The surface covered by this nanobody was a mostly helical patch of a DUF5071 domain-containing protein from Bacillaceae, where lysines, an arginine and glutamates lay among aliphatic side chains and a tyrosine.

Target sequence: MPLLPSLLEWIQDMNWPISEEVAELLLTFPKEIVPLIKDVLATNDDVWKYWCLEILVKRLPKELRKEFKVDLIRLVERSTADEKLEELDEIAYEILQMT

Starting nanobody: EVQLVESGGGLVQPGGSLRLSCAASGISISNLALAWYRQAPGKGRELVAGIIVSGSTYYADSVKGRFTISRDNAKNTLYLQMNSLRPEDTAVYYCAAGYFPDTLELLENPDEFDYWGQGTLVTVSS

A model of the two together, with the target as the first chain:
Amino acid sequence: MPLLPSLLEWIQDMNWPISEEVAELLLTFPKEIVPLIKDVLATNDDVWKYWCLEILVKRLPKELRKEFKVDLIRLVERSTADEKLEELDEIAYEILQMT
Amino acid sequence: EVQLVESGGGLVQPGGSLRLSCAASGISISNLALAWYRQAPGKGRELVAGIIVSGSTYYADSVKGRFTISRDNAKNTLYLQMNSLRPEDTAVYYCAAGYFPDTLELLENPDEFDYWGQGTLVTVSS
């Protein structure tokens, strides 16, 4: 879907907290948003990373959450100081503990 | 830094007992799947015993009734009590921890485990 990257950028700028309607729309394309979220996790925008994890990754089916295991373990074990200030290590740990 | 450190291995006579410990640091074990694997010379690594996240335990047929896996969340430590040891139990024993193994079948796949200890040698010999 060509609109999916644009919708993900909405989360970045001014849409805090993310509305349920935007999150629900993105989550109707769960496989398609996985690589887009991974791209966000590779940026330096720690607020954007936090909201992608809190609102999208937590709501993905377990099999798709598993695709983030390496990214989440990096955040738990090797978050930067800025990532820790944004609590990325804490939310990553929470997601890893979900059954 | 996450570490799993095994201890308690050594030389023991057949019929003897050993208790292995696996101390975890840098992570809490309370919500992890936990396992003991072993590897004898010239053989593959095999699951000995495990605990899935829900608390259910698994034992390989070769150790049932002789070995007991347990954990102490307050001490952040996994244990393996090994009784009635046999020469066939001689191996390097590894502890392992993983975030996702929630079925007994997944415990048998070593790729499902995210952290591994260095191993402790158990030798059962006269």

All structures, and every verdict on whether a mutation helped, hurt or preserved binding, came from computation rather than measurement. Each design was made from the template, meaning the best binder so far, and compared with it. Residues were numbered sequentially along each chain, without an antibody scheme.

The first design carried Y99V in CDR3. The starting nanobody could not be placed reliably on the target, so what Tyr99 touched was unknown. Trading the ring for a small branched side chain ranked worse, with no trustworthy contacts to explain why.

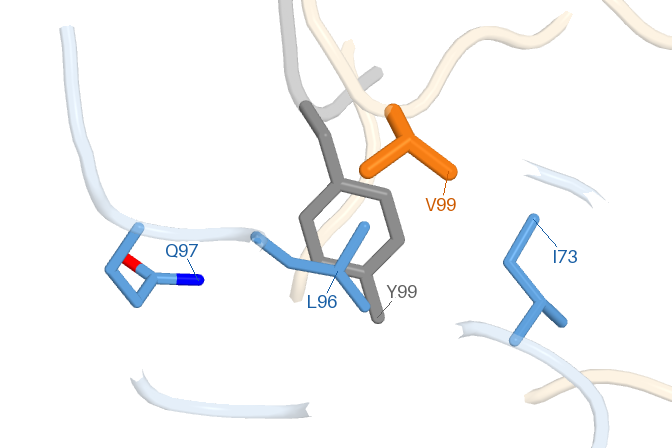
Y99V near target Ile73, Leu96 and Gln97, with the old side chain gray, the new one orange and target residues blue. Dashes in these pictures mark polar contacts in a single prediction; only those that persist from model to model count as bonds in the text.

F100M replaced the next CDR3 ring, its partners also unknown, with a flexible thioether. The modelled interaction got weaker, and the binder's position stayed uncertain.

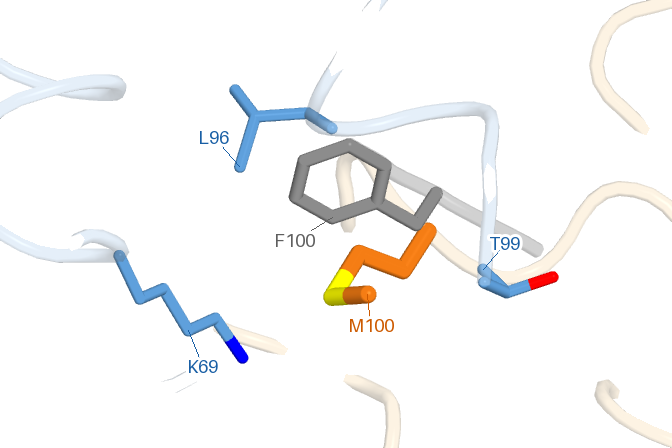
F100M with target Lys69, Leu96 and Thr99, the old binder laid onto the new pose.

Y115N put a short amide in place of the tyrosine ending CDR3. This design was a poorer predicted binder, and neither version offered dependable contacts to compare.

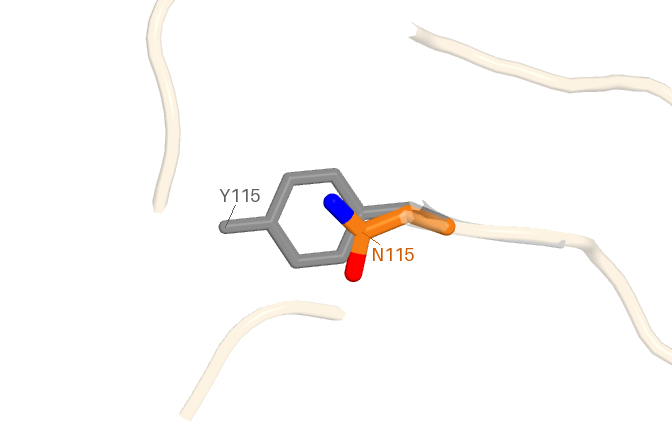
Y115N, the old binder laid onto the new pose, with no target residue near enough to draw.

N31Q+Y99V+Y115K lengthened a CDR1 amide and replaced two CDR3 tyrosines, all without known partners. The combination ranked worse. Its placement was unresolved, and no single mutation could be blamed.

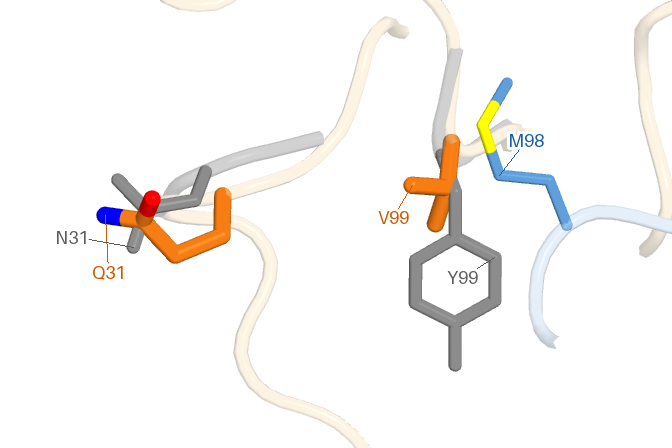
Y99V and N31Q with target Met98, the old binder superposed on the new pose.

Y99N tried a small polar residue at position 99. By the model, it was less likely to bind. With valine also unfavorable, the ring may have mattered, although no reliable structure showed how.

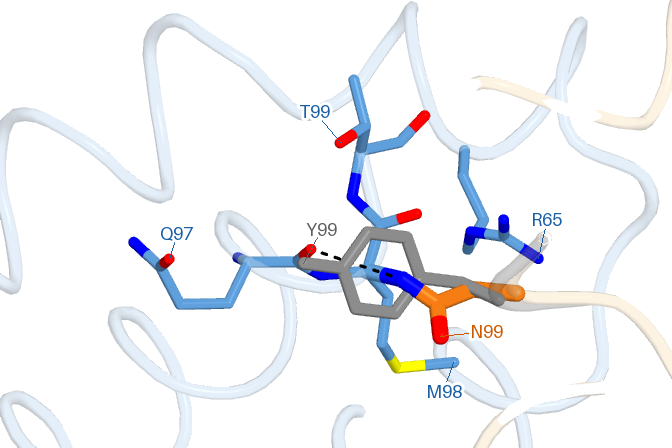
Y99N with target Arg65, Gln97, Met98 and Thr99, the old binder laid onto the new pose.

D102E kept a negative charge in CDR3 while extending its reach by one carbon. The design ranked worse, for reasons its uncertain placement left open.

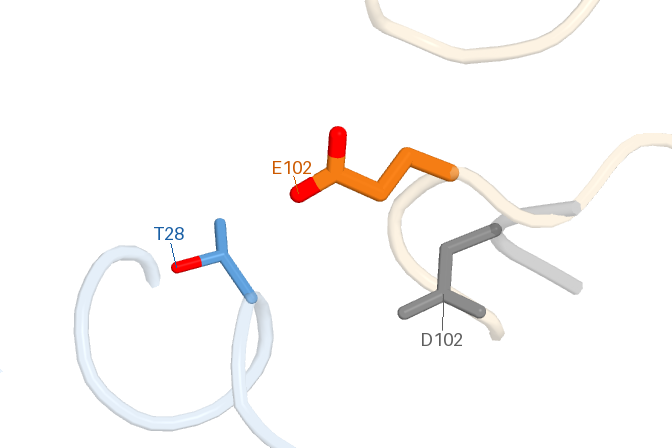
D102E with target Thr28, the old binder superposed on the new pose.

P101I exchanged a CDR3 proline of unknown contacts for isoleucine. It ranked better and became the template. The binder now had a defined position, yet Ile101 made no consistent contact with the target. Removing proline's backbone constraint may have let neighboring residues settle against the helices.

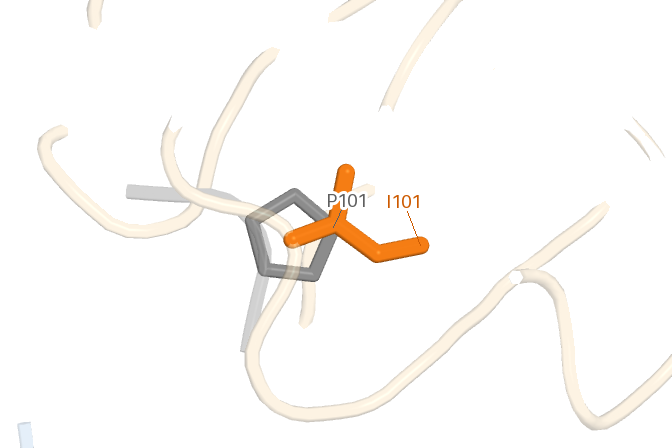
P101I, with no target residue near enough to draw.

D114F replaced a CDR3 aspartate that formed a salt bridge with target Lys69 and lay against target Ile73. The result was a far poorer predicted binder that could no longer be placed reliably. A phenyl ring could not supply the charge pairing, which had probably helped anchor the loop.

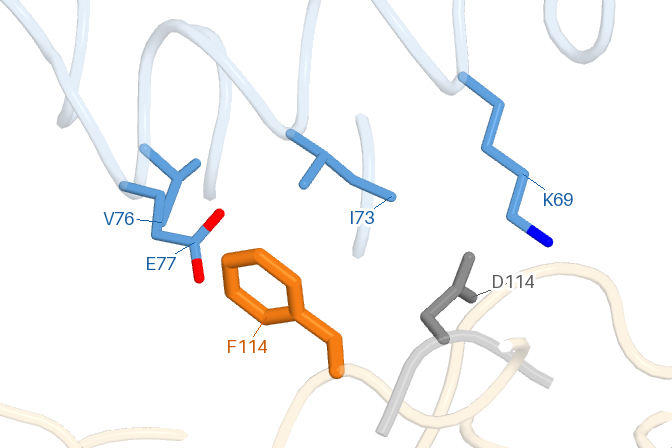
D114F with target Lys69, Ile73, Val76 and Glu77.

L32N altered a CDR1 leucine that had no lasting contact with the target. The modelled interaction weakened, and the pose became uncertain. Contacts did not explain this, though the leucine may have supported the binder's own loops.

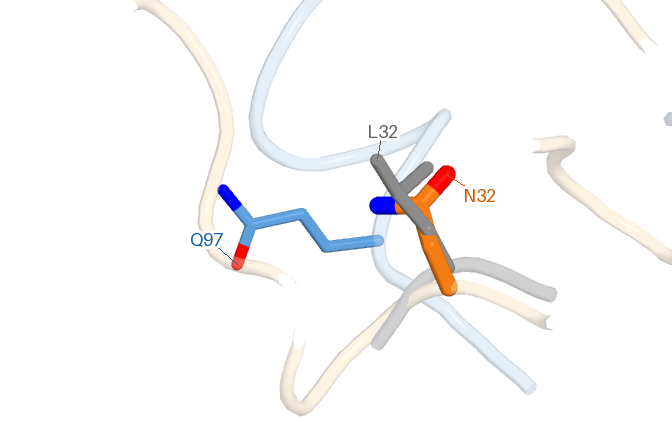
L32N with target Gln97.

F100G removed a ring that rested against target Lys66, Lys69 and Leu96, at a residue that also made a backbone hydrogen bond to that Lys66. The design ranked far worse and lost its defined placement. Glycine presumably both emptied the packing site and loosened the loop.

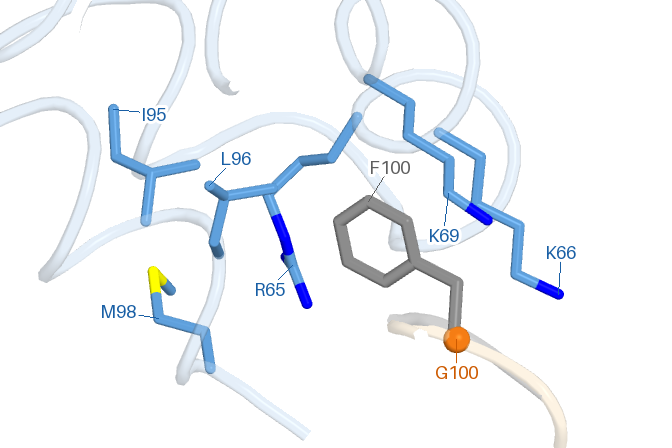
F100G laid onto the earlier design's pose, with target Arg65, Lys66, Lys69, Ile95, Leu96 and Met98.

Y99S+F100P+E112R changed the same phenylalanine along with binder Tyr99 and Glu112. Both made backbone hydrogen bonds to target Lys69, and the tyrosine also covered target Ile73 and Leu96. The model rated this design far less likely to bind and found no dependable pose. Lost rings, a constrained backbone and a positive charge near the target's lysines could each have contributed.

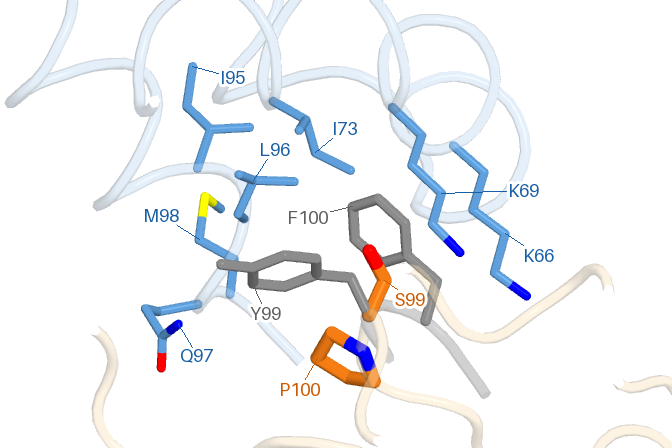
F100P and Y99S laid onto the earlier design's pose, with target Lys66, Lys69, Ile73, Ile95, Leu96, Gln97 and Met98.

F100M was then made beside Ile101, where Phe100 touched target Lys66, Lys69 and Leu96. It gave a better predicted binder and was carried forward. Methionine kept those packing partners, although the backbone hydrogen bond and binder Asp102's salt bridge, both to target Lys66, disappeared. The contacts thus did not explain the gain. Since the same mutation ranked worse beside Pro101, its value probably depended on loop shape.

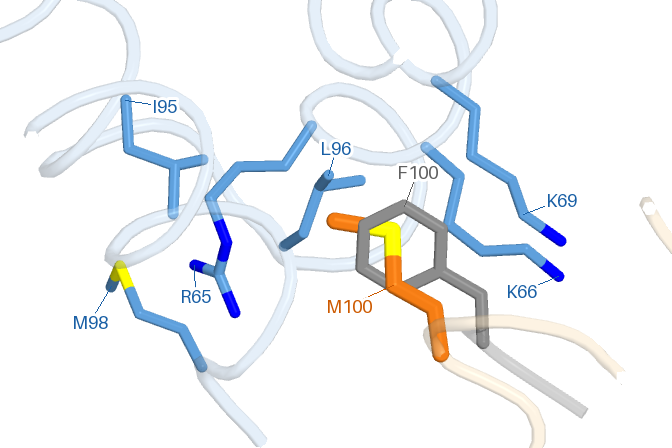
F100M with target Arg65, Lys66, Lys69, Ile95, Leu96 and Met98.

D114E lengthened the acid that paired with target Lys69 and leaned on that lysine and target Ile73. It ranked worse. Glutamate kept the salt bridge and the isoleucine contact, while binder Asp102 and Glu112 gained bridges to target Lys66 and Lys69, respectively. Packing against Lys69 was lost, however, suggesting that aspartate's compact fit mattered more than extra charge pairs.

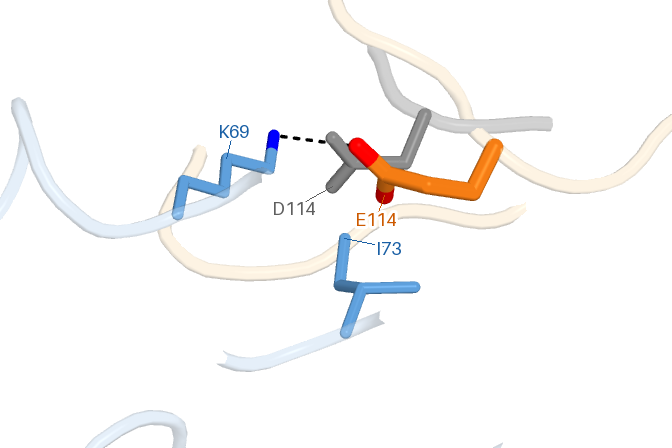
D114E with target Lys69 and Ile73.

I27R+Y58L+L106E changed one residue in each CDR. Binder Ile27 and Tyr58 had no persistent target contacts, and Leu106 only grazed target Lys66. The modelled interaction got stronger, making this the template.

Glu106 formed salt bridges with target Lys62 and Lys66, despite the like charge of target Glu63 nearby. Arg27 lay against target Val76 and Tyr93, while Leu58 remained out of steady contact. The binder's N-terminus also met target Glu77, through a Val2 backbone hydrogen bond and Glu1 packing that brought two acids close. The new salt bridges were a plausible source of the gain, but L106E was never tested alone.

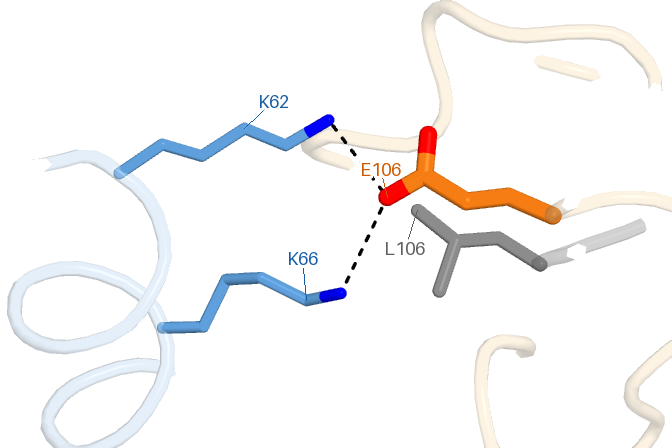
L106E with target Lys62 and Lys66.

M100Y replaced a methionine that now nestled among target Arg65, Lys66, Lys69, Ile95 and Leu96, with a backbone hydrogen bond to target Lys62. The design ranked far worse. Tyrosine hydrogen-bonded to the backbone of target Ile95 but no longer packed against it or Arg65, and its own backbone bond shifted to target Lys66. Binder Tyr99 also lost target Tyr93, and Glu106 its bridge to target Lys62. The rigid, polar-tipped ring seemed to displace the loop.

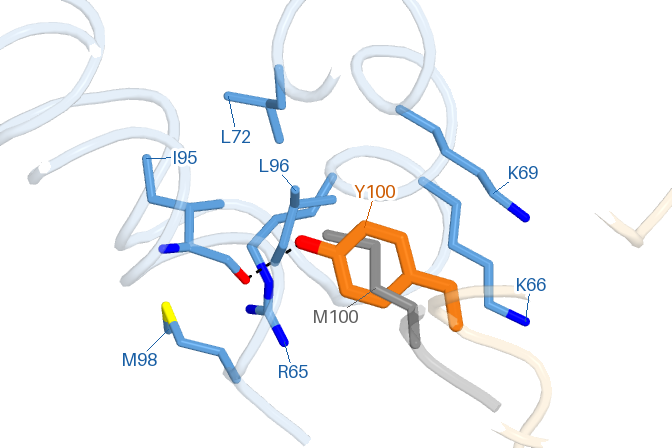
M100Y with target Arg65, Lys66, Lys69, Leu72, Ile95, Leu96 and Met98.

R27I reverted the arginine lying on target Val76 and Tyr93. Predicted binding was about the same, and the template kept Arg27. Isoleucine made no steady contact, and the N-terminal contacts with target Glu77 vanished too. These interactions apparently added little on balance, pointing to L106E or Y58L for the earlier gain.

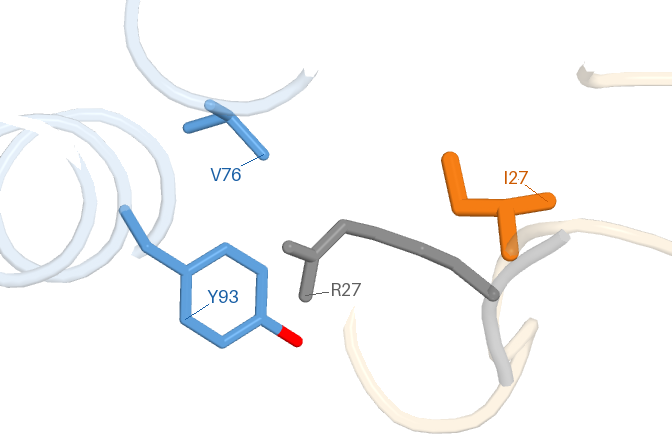
R27I with target Val76 and Tyr93.

N31Q+E106D+Y115L altered Asn31, hydrogen-bonded to target Tyr93 and Gln97; Glu106, paired with target Lys62 and Lys66; and Tyr115, which touched and hydrogen-bonded to target Glu77. The modelled interaction became much weaker. Gln31 kept only packing against Gln97, Asp106 scarcely reached Lys66, and Leu115 had no stable partner. Binder Tyr99 and Met100 also lost target Tyr93 and Ile95, respectively. The polar contacts probably required particular lengths and end groups, though the mutations' effects could not be separated.

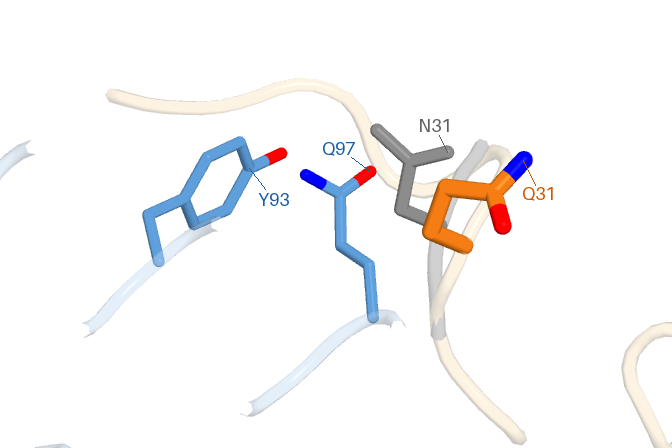
N31Q with target Tyr93 and Gln97.

R27W+D102T+D114W replaced the arginine on target Val76 and Tyr93, along with the aspartates bridging to target Lys62 and Lys69. By the model, it was far less likely to bind. Trp27 kept the arginine's partners, Thr102 hydrogen-bonded to target Lys62 and touched target Thr99, and Trp114 rested on target Val70 and Ile73. Binder Glu112 gained a bridge to target Lys69, while Met100 lost target Ile95. Losing both aspartate salt bridges was a likely cost, but neither loss was isolated here.

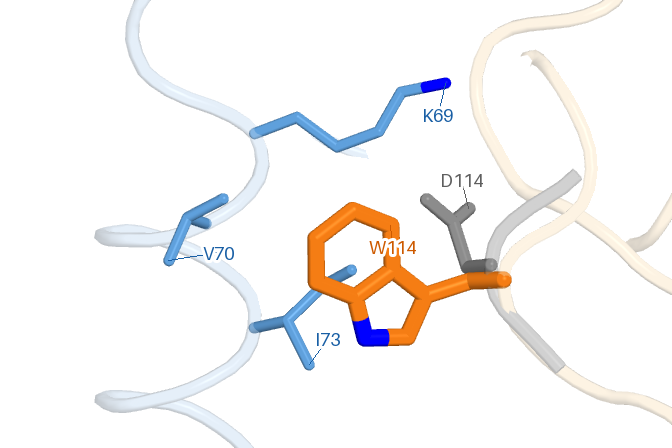
D114W with target Lys69, Val70 and Ile73.

The best design overall carried I27R+Y58L+F100M+P101I+L106E. It ranked far better than the start, and its interface was predicted with moderate confidence.

Final sequence: EVQLVESGGGLVQPGGSLRLSCAASGRSISNLALAWYRQAPGKGRELVAGIIVSGSTLYADSVKGRFTISRDNAKNTLYLQMNSLRPEDTAVYYCAAGYMIDTLEELENPDEFDYWGQGTLVTVSS

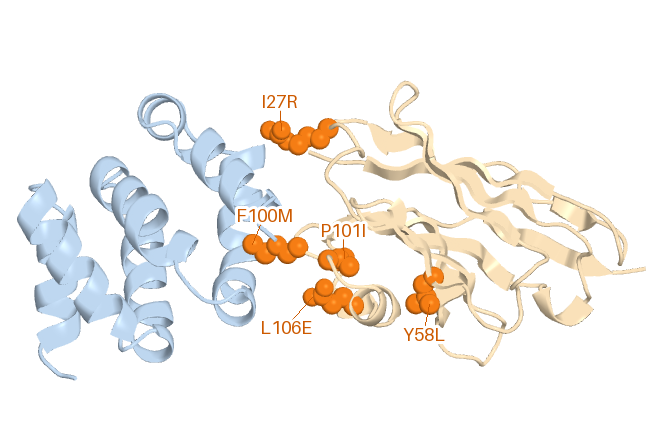
The whole final complex, with the target pale blue, the binder pale orange and side chains differing from the start as orange spheres.

The predictions favored a CDR3 that combined hydrophobic packing with acids facing the target's lysines. Binder Tyr99 covered target Ile73, Tyr93 and Leu96, while a flexible Met100 fitted between the target's basic side chains and its Ile95 and Leu96. Methionine was preferred only with isoleucine in place of proline at 101. Among the binder's acids, Asp102 paired with target Lys62, Glu106 with Lys62 and Lys66, Glu112 with Lys66, and the short Asp114 with Lys69. Binder Asn31 added hydrogen bonds to target Tyr93 and Gln97, and Tyr115 to target Glu77.

Binder position 27 accepted arginine or isoleucine about equally. The predictions disfavored small residues at 99, glycine or tyrosine at 100, a longer acid or an aromatic ring at 114, asparagine at 32 or 115, and combinations that shortened or removed the acids reaching the target's lysines.